Reshaping a nanobody against a DUF4019 protein

The target was a DUF4019 domain-containing protein from Burkholderiaceae. Its binding site spanned a helix rich in charged side chains and neighboring strands bearing methionines and basic residues.

Target sequence: MKKRWGAFALMSIAVVSYAQPAPSLTREQQAGLDKQDHDIAQMADVIVKMIDQNKTGEVWDAGSAVAKKVITREDFVNKVTHDRAALGTAAMRMPMGVKHLHFDGTGNMPAGWFMSVSFDTQFSQARQSAREVVTFVLDPDRVWRFAGYSVR

Starting nanobody: QLQLQESGPGLVKPSETLSLTCTVSGGSSGSYYYLYSWIRQPPGKGLEWIGHIRRSGYTYYNPSLENRVTISVDTSKNQFSLKLSSVTAADTAVYYCARIDNDYDPDGYSYYRGQGTLVTVSS

Predicted complex (target, then binder):
Amino acid sequence: MKKRWGAFALMSIAVVSYAQPAPSLTREQQAGLDKQDHDIAQMADVIVKMIDQNKTGEVWDAGSAVAKKVITREDFVNKVTHDRAALGTAAMRMPMGVKHLHFDGTGNMPAGWFMSVSFDTQFSQARQSAREVVTFVLDPDRVWRFAGYSVR
Amino acid sequence: QLQLQESGPGLVKPSETLSLTCTVSGGSSGSYYYLYSWIRQPPGKGLEWIGHIRRSGYTYYNPSLENRVTISVDTSKNQFSLKLSSVTAADTAVYYCARIDNDYDPDGYSYYRGQGTLVTVSS
């Protein structure tokens, strides 16, 4: 069966939202999530800016071993370059939020904890905003590392 | 039905502080994960994101503006506000308030924007 990295990036949007009945979180839990979401969004901003600068291979190099098992450096660079080819340059990005996801390994996604950051991005050659998604995985050393990028 | 409405002065003098309020009515208001946003569009130019705030008061600012921007929320009035200090003619724009709902939808968020209000910075 072919590697499913494109499906991985799309599925990173999907499976589990931490939207909860109000108000299920303590104030300390909310502050922790605010900080975590802010930090991961800043990491995602760095990632998309590196891709804008054609440093897509360097993004892959810094990525999680989880991601590297399912896509080669060459395939990742070629797919991102292809998906971006008709869009032109990024003019404005608005962060749209952070989703927290858990996969048990039974689907097309590796088991683990993931976060995805979405942007609504105006590209110079696109008539409408496109959705960029940057995905991170929690590695065994408890560091969040790059795991995927999509634009559509 | 959710509605967002911008209010505030349409004319601001250079070096003064631009101040706007967004009143949120209708719809669900209780989710911790909603992002309340300010966006602007200068005449003839693209949209520029200013910042977000959560109900908790936690803020996210565009780095290009963060030294001049304060966004605050008053949950008792269902309002959030923008203050932009030391304005110049470059701050003339249509200002929009918005809400982003980060919900269960695998592909999505829902995005709700007000009608916008023009603020002119002029002597």

All structures and outcomes here were computed, not measured, and real binding may differ. Residues are numbered sequentially along each chain, without an antibody numbering scheme.

At the outset, the nanobody's CDR1 and CDR2 loops faced the target helix around Asp34, CDR3 lay along the target's Met96 and Lys99, and framework residues covered its Met94. Each variant was compared with its parent sequence, the best design up to that point.

The first variant put asparagine in place of Tyr32, tyrosine in place of Leu35 and asparagine in place of Tyr60. In CDR1, Tyr32 had rested on the target's Leu25, Gln30 and Asp34, hydrogen bonding to the latter two, while Leu35 had grazed Met96 and Gly97. Tyr60, in CDR2, had lain against target His38. Predicted affinity was lower. Asn32 held only Gln30, Tyr35 met Gly97, and Asn60 had no lasting partner, so lost aromatic packing may have outweighed the gains.

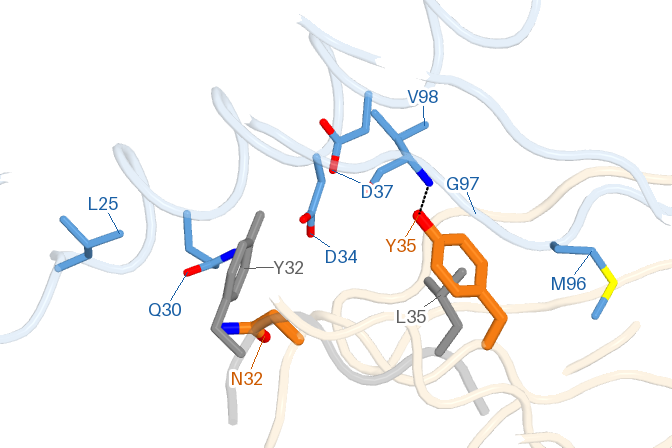
Asparagine in place of Tyr32 and tyrosine in place of Leu35, with old side chains gray, new ones orange, and target residues including Gln30, Asp34 and Gly97 blue. The close-ups each come from a single predicted structure, whose polar contacts are dashed; the description keeps to bonds found in a majority of the models.

Next came phenylalanine in place of Asn102, a CDR3 residue that had leaned on the target's Lys99. Predicted affinity was far lower, and the nanobody could not be placed reliably. The ring was perhaps too bulky to sit beside the strand.

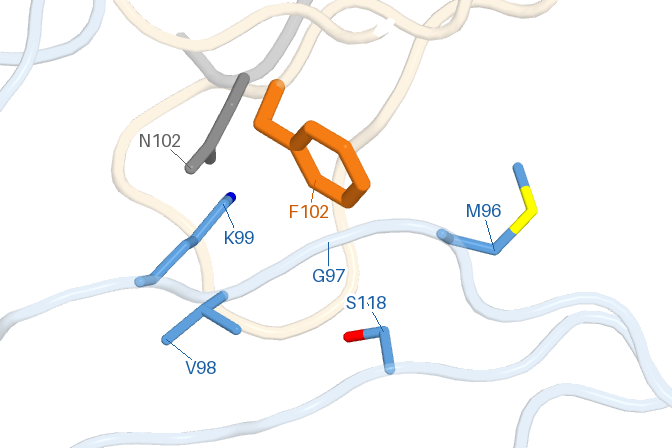
Phenylalanine in place of Asn102, near target Met96 through Lys99.

Another variant combined methionine in place of Ile100, phenylalanine in place of Asp103 and phenylalanine in place of Tyr109, all in CDR3. Ile100 had touched the target's Met94 and Met96, the Asp103 backbone had hydrogen bonded to Lys99, and Tyr109 had met Met96 and Arg131. The result was much lower predicted affinity. With no dependable model of the complex, no single change could be blamed.

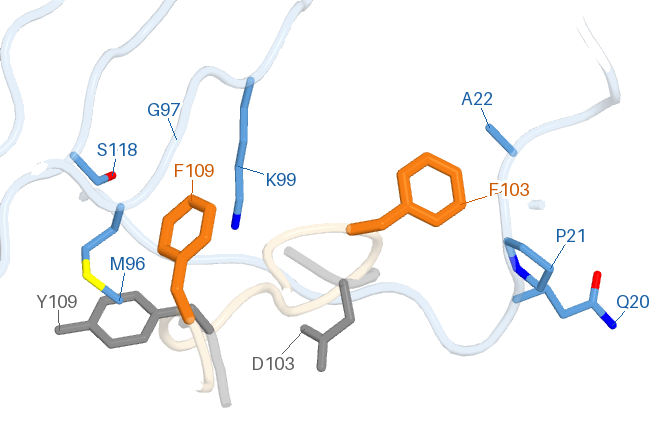
Phenylalanines in place of Tyr109 and Asp103, with target Gln20, Met96 and Lys99.

Glycine in place of Asn102 then removed the side chain that had rested on target Lys99. Predicted affinity came out far lower. Glycine made no persistent contact, the nanobody shifted, and its Tyr32 and Gly108 lost hydrogen bonds to the target. The asparagine probably helped hold CDR3 in position, which flexible glycine could not do.

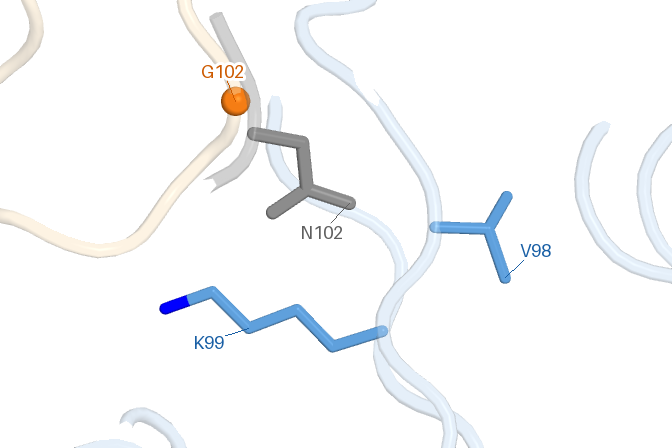
Glycine in place of Asn102, beside target Val98 and Lys99.

The next variant carried proline in place of Tyr32, asparagine in place of Tyr60 and phenylalanine in place of Asn102. The tyrosines had lain on the target helix, and Asn102 on the target's Lys99. This gave far lower predicted affinity and no trustworthy binding arrangement. Phe102 had done as much alone, so little could be learned about the other changes.

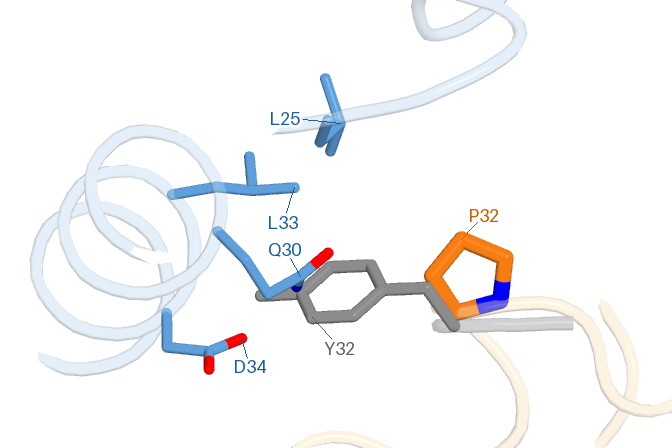
Proline in place of Tyr32, with target Leu25, Gln30, Leu33 and Asp34.

Glycine in place of Asn102 was then joined by phenylalanine in place of Asp103 and threonine in place of Asp107. The first two positions had contacted target Lys99, while Asp107 had made a backbone hydrogen bond to target Arg131 and a salt bridge to Arg152. Predicted affinity was much lower, and the placement was uncertain. Gly102 might have sufficed, though removing a charge near the arginines could have contributed.

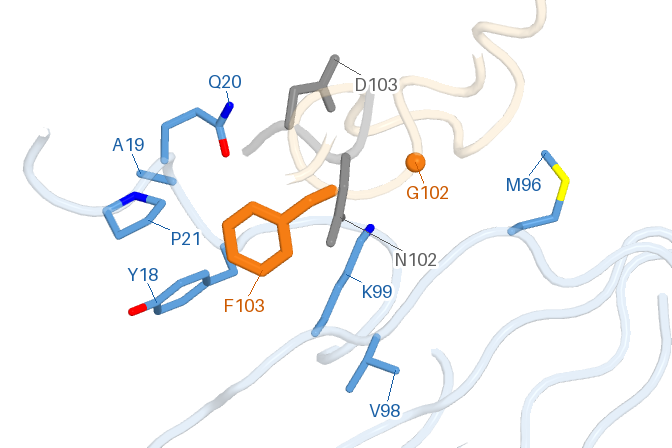
Phenylalanine in place of Asp103 and glycine in place of Asn102, near target Ala19, Gln20 and Lys99.

Then came leucine in place of His52, glutamate in place of Asn102 and methionine in place of Asp105. His52, in CDR2, had touched the target's Met94 and hydrogen bonded to its Pro95 backbone, and the other two had engaged Lys99. Predicted affinity ended up lower. Glu102 and Met105 preserved the Lys99 contacts, but Leu52 only brushed Pro95, and the nanobody's Tyr32 lost its hold on Gln30. The cost may therefore have arisen outside CDR3.

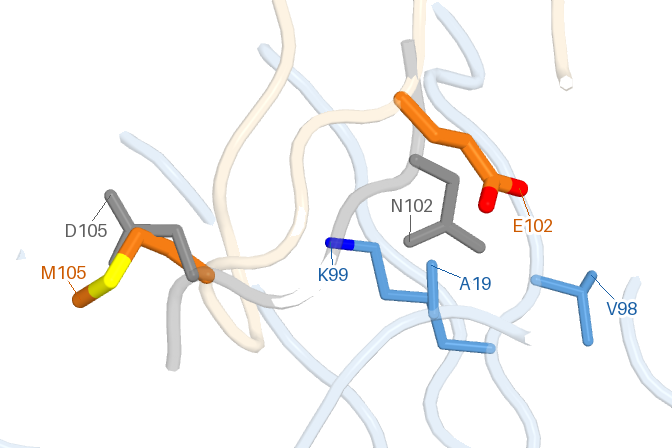
Glutamate in place of Asn102 and methionine in place of Asp105, with target Ala19, Val98 and Lys99.

A further variant had glutamine in place of Tyr32, asparagine in place of Leu35 and threonine in place of Arg54. Tyr32 had gripped the target helix, Leu35 had skimmed the strand, and Arg54 in CDR2 had formed salt bridges with target Asp34 and Asp37. Its predicted affinity was lower. Gln32 found no regular partner, Asn35 hardly reached the strand, and Thr54 hydrogen bonded to Asp34. The smaller polar residues seemingly could not replace the ring and salt bridges.

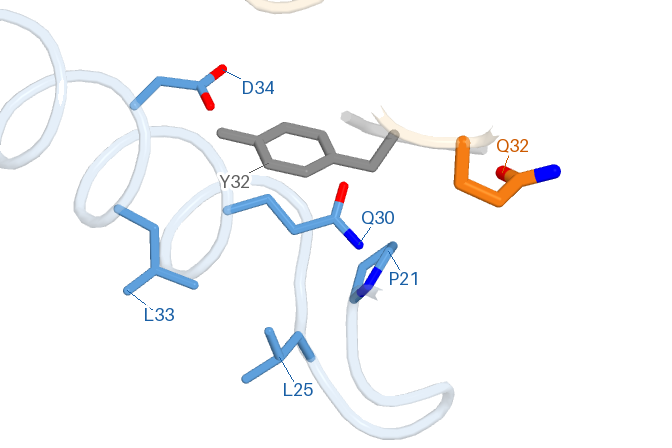
Glutamine in place of Tyr32, near target Leu25, Gln30 and Asp34.

Phenylalanine in place of Tyr60 removed just a hydroxyl from the ring that had lain against target His38. Predicted affinity was higher, and this became the parent sequence. Phe60 touched the target's Asp37 as well as His38, suggesting that the ring settled more comfortably without the hydroxyl.

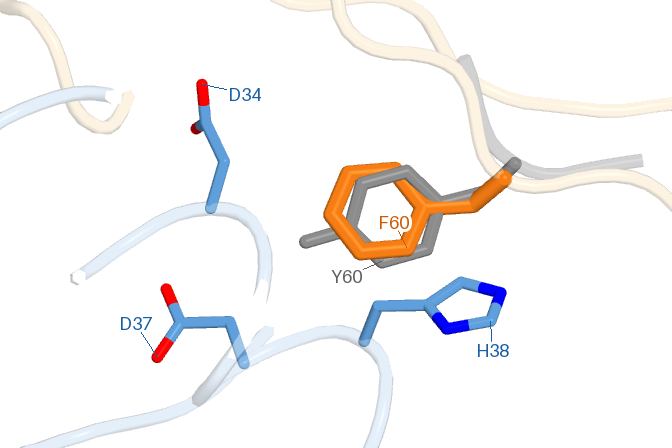
Phenylalanine in place of Tyr60, with target Asp34, Asp37 and His38.

On that background came tyrosine in place of Asn102, which now only skimmed the target from Met96 to Lys99. Predicted affinity was far lower, with no reliable docking. As with phenylalanine, a large ring probably did not fit.

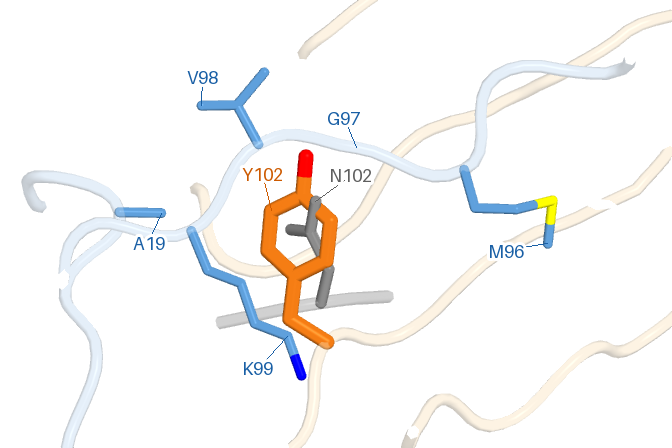
Tyrosine in place of Asn102, beside target Ala19 and Met96 through Lys99.

Serine in place of Asn102 was tried with tyrosine in place of Asp105 and serine in place of Pro106. Asn102 had grazed the strand, the Asp105 backbone had bonded to target Lys99, and Pro106 had touched target Val15. Predicted affinity was essentially unchanged, and the parent sequence was kept. Ser102 brushed Lys99, Tyr105 met target Ala19, and the backbones of Ser106 and Asp103 took up bonding to Lys99. The loop apparently traded one set of contacts for a comparable one.

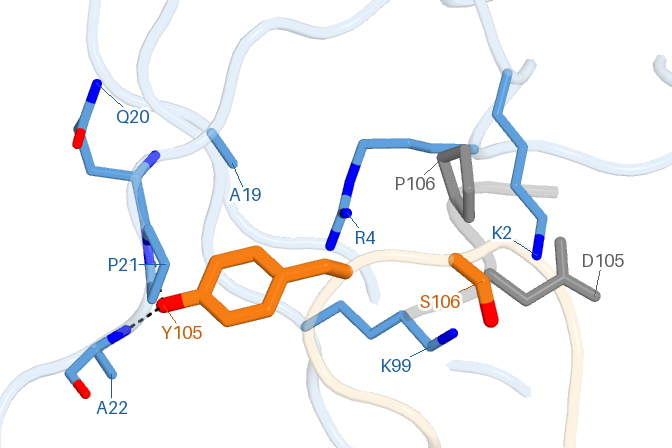
Serine in place of Pro106 and tyrosine in place of Asp105, with target Ala19, Gln20 and Lys99.

Proline in place of Tyr58 altered a CDR2 residue that had rested on the target's Asp34 and His38. Much lower predicted affinity followed, and the complex could not be modelled with confidence. Proline removed the aromatic ring and may also have distorted the backbone.

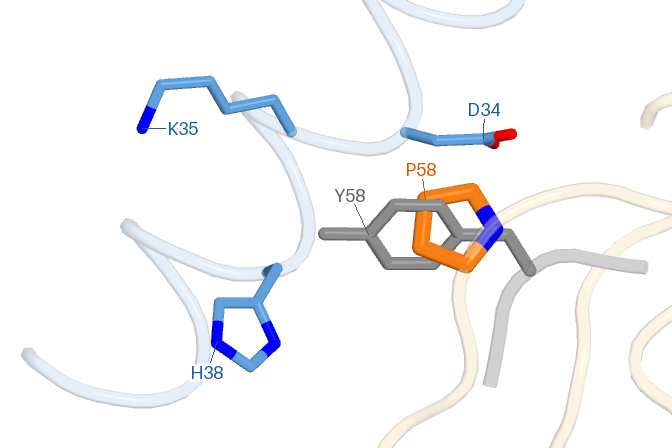
Proline in place of Tyr58, near target Asp34, Lys35 and His38.

Another variant put tryptophan in place of Tyr32, asparagine in place of Arg54 and tyrosine in place of Ile100. On the target, Tyr32 had contacted Gln30, Leu33 and Asp34, Arg54 had paired with Asp34 and Asp37, and Ile100 had touched Met94 and Met96. Predicted affinity was far lower. The nanobody moved, leaving Trp32 without a stable contact, Asn54 on Asp34 and Tyr100 on Met96, while its Ile39 parted from Met94. Disturbing the helix and methionine contacts together was plausibly too costly.

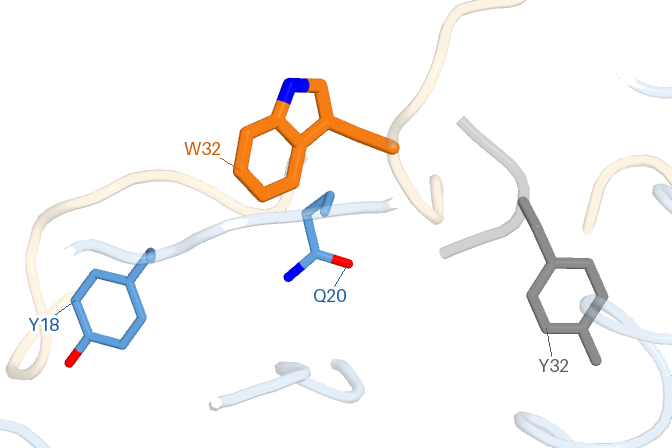
Tryptophan in place of Tyr32, with the parent nanobody overlaid on the new pose and target Tyr18 and Gln20 drawn.

Next were tyrosine in place of Arg54, phenylalanine in place of Tyr109 and leucine in place of Tyr111. Arg54 had bridged the two target aspartates. Tyr109 had covered the target's Met96, Gly97, Lys99 and Ser118, hydrogen bonding to Gly97 and Ser118, and Tyr111 in CDR3 had touched Met94. Predicted affinity was higher, and all three changes were carried forward. Tyr54 lay across Asp34, Asp37 and His38, Phe109 kept the packing without the hydrogen bonds, and Leu111 stayed on Met94. The nanobody's Tyr33 and Arg55 gained helix contacts as Tyr32 lost some. Broad packing may have compensated for the salt bridges, although no change was tested alone.

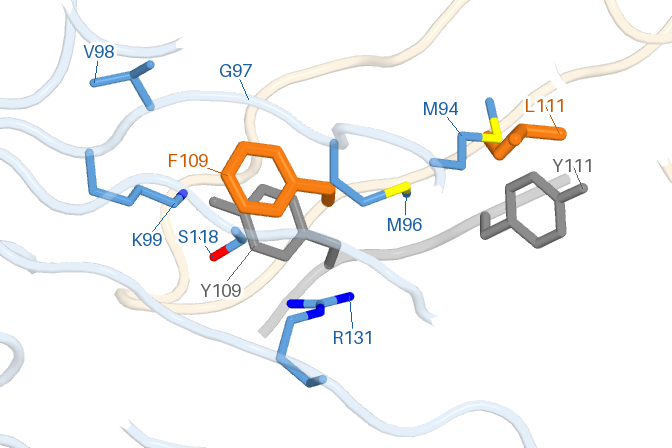
Phenylalanine in place of Tyr109 and leucine in place of Tyr111, with target Met94, Met96, Lys99 and Ser118.

That parent sequence received arginine in place of Tyr33, serine in place of Phe60 and aspartate in place of Gly108. Tyr33, in CDR1, had contacted the target's Gln30, Leu33, Asp34 and Asp37. Phe60 had by then settled on target Ala41, Gln42, Asp45 and Pro95, and the Gly108 backbone in CDR3 had bonded to Lys99. Predicted affinity was higher, and the changes were kept. Arg33 formed a salt bridge with Asp37 and hydrogen bonds to target Gln20 and His100. Asp108 retained the backbone bond and paired with target Arg131, while Ser60 scarcely reached His38. The new charge pairs may have outweighed the lost ring, but the contributions could not be separated.

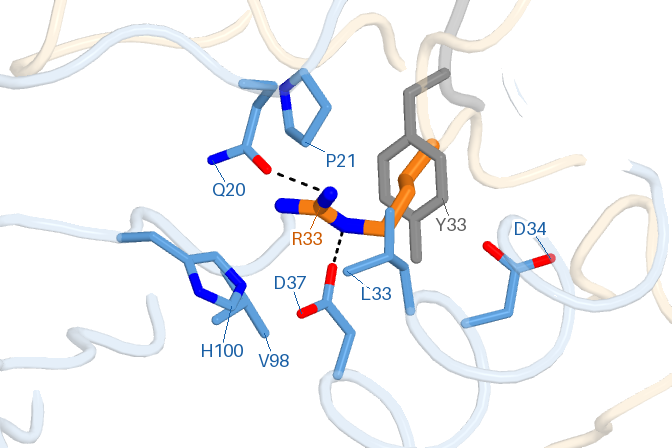
Arginine in place of Tyr33, with target Gln20, Asp37 and His100.

This last variant was the best overall, with far higher predicted affinity than the start. It differed from the starting nanobody in carrying Arg33, Tyr54, Ser60, Asp108, Phe109 and Leu111.

Final nanobody: QLQLQESGPGLVKPSETLSLTCTVSGGSSGSYRYLYSWIRQPPGKGLEWIGHIYRSGYTSYNPSLENRVTISVDTSKNQFSLKLSSVTAADTAVYYCARIDNDYDPDDFSLYRGQGTLVTVSS

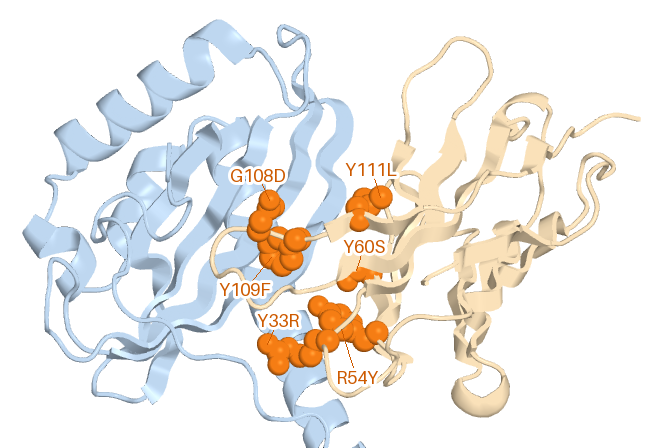
The final complex, with the target pale blue, the nanobody pale orange, and side chains that differ from the start as orange spheres.

Taken together, the predictions favored a binder that covered the target helix with tyrosines at positions 54 and 58, and met the target's Met94, Pro95 and Met96 with hydrophobic side chains at 35, 39, 49, 100 and 109. They also favored a combination with a positive charge at 33 facing target Asp37 and a negative one at 108 facing target Arg131, while the CDR3 backbone hydrogen bonded to Lys99. Binder position 102 appeared to need a compact polar residue, asparagine or possibly serine, whereas a ring at 60 was dispensable in the final context. The predictions argued against aromatic residues or glycine at 102 and proline at 58, and, less certainly because other changes came along, against replacing the binder's Tyr32, His52 or Ile100.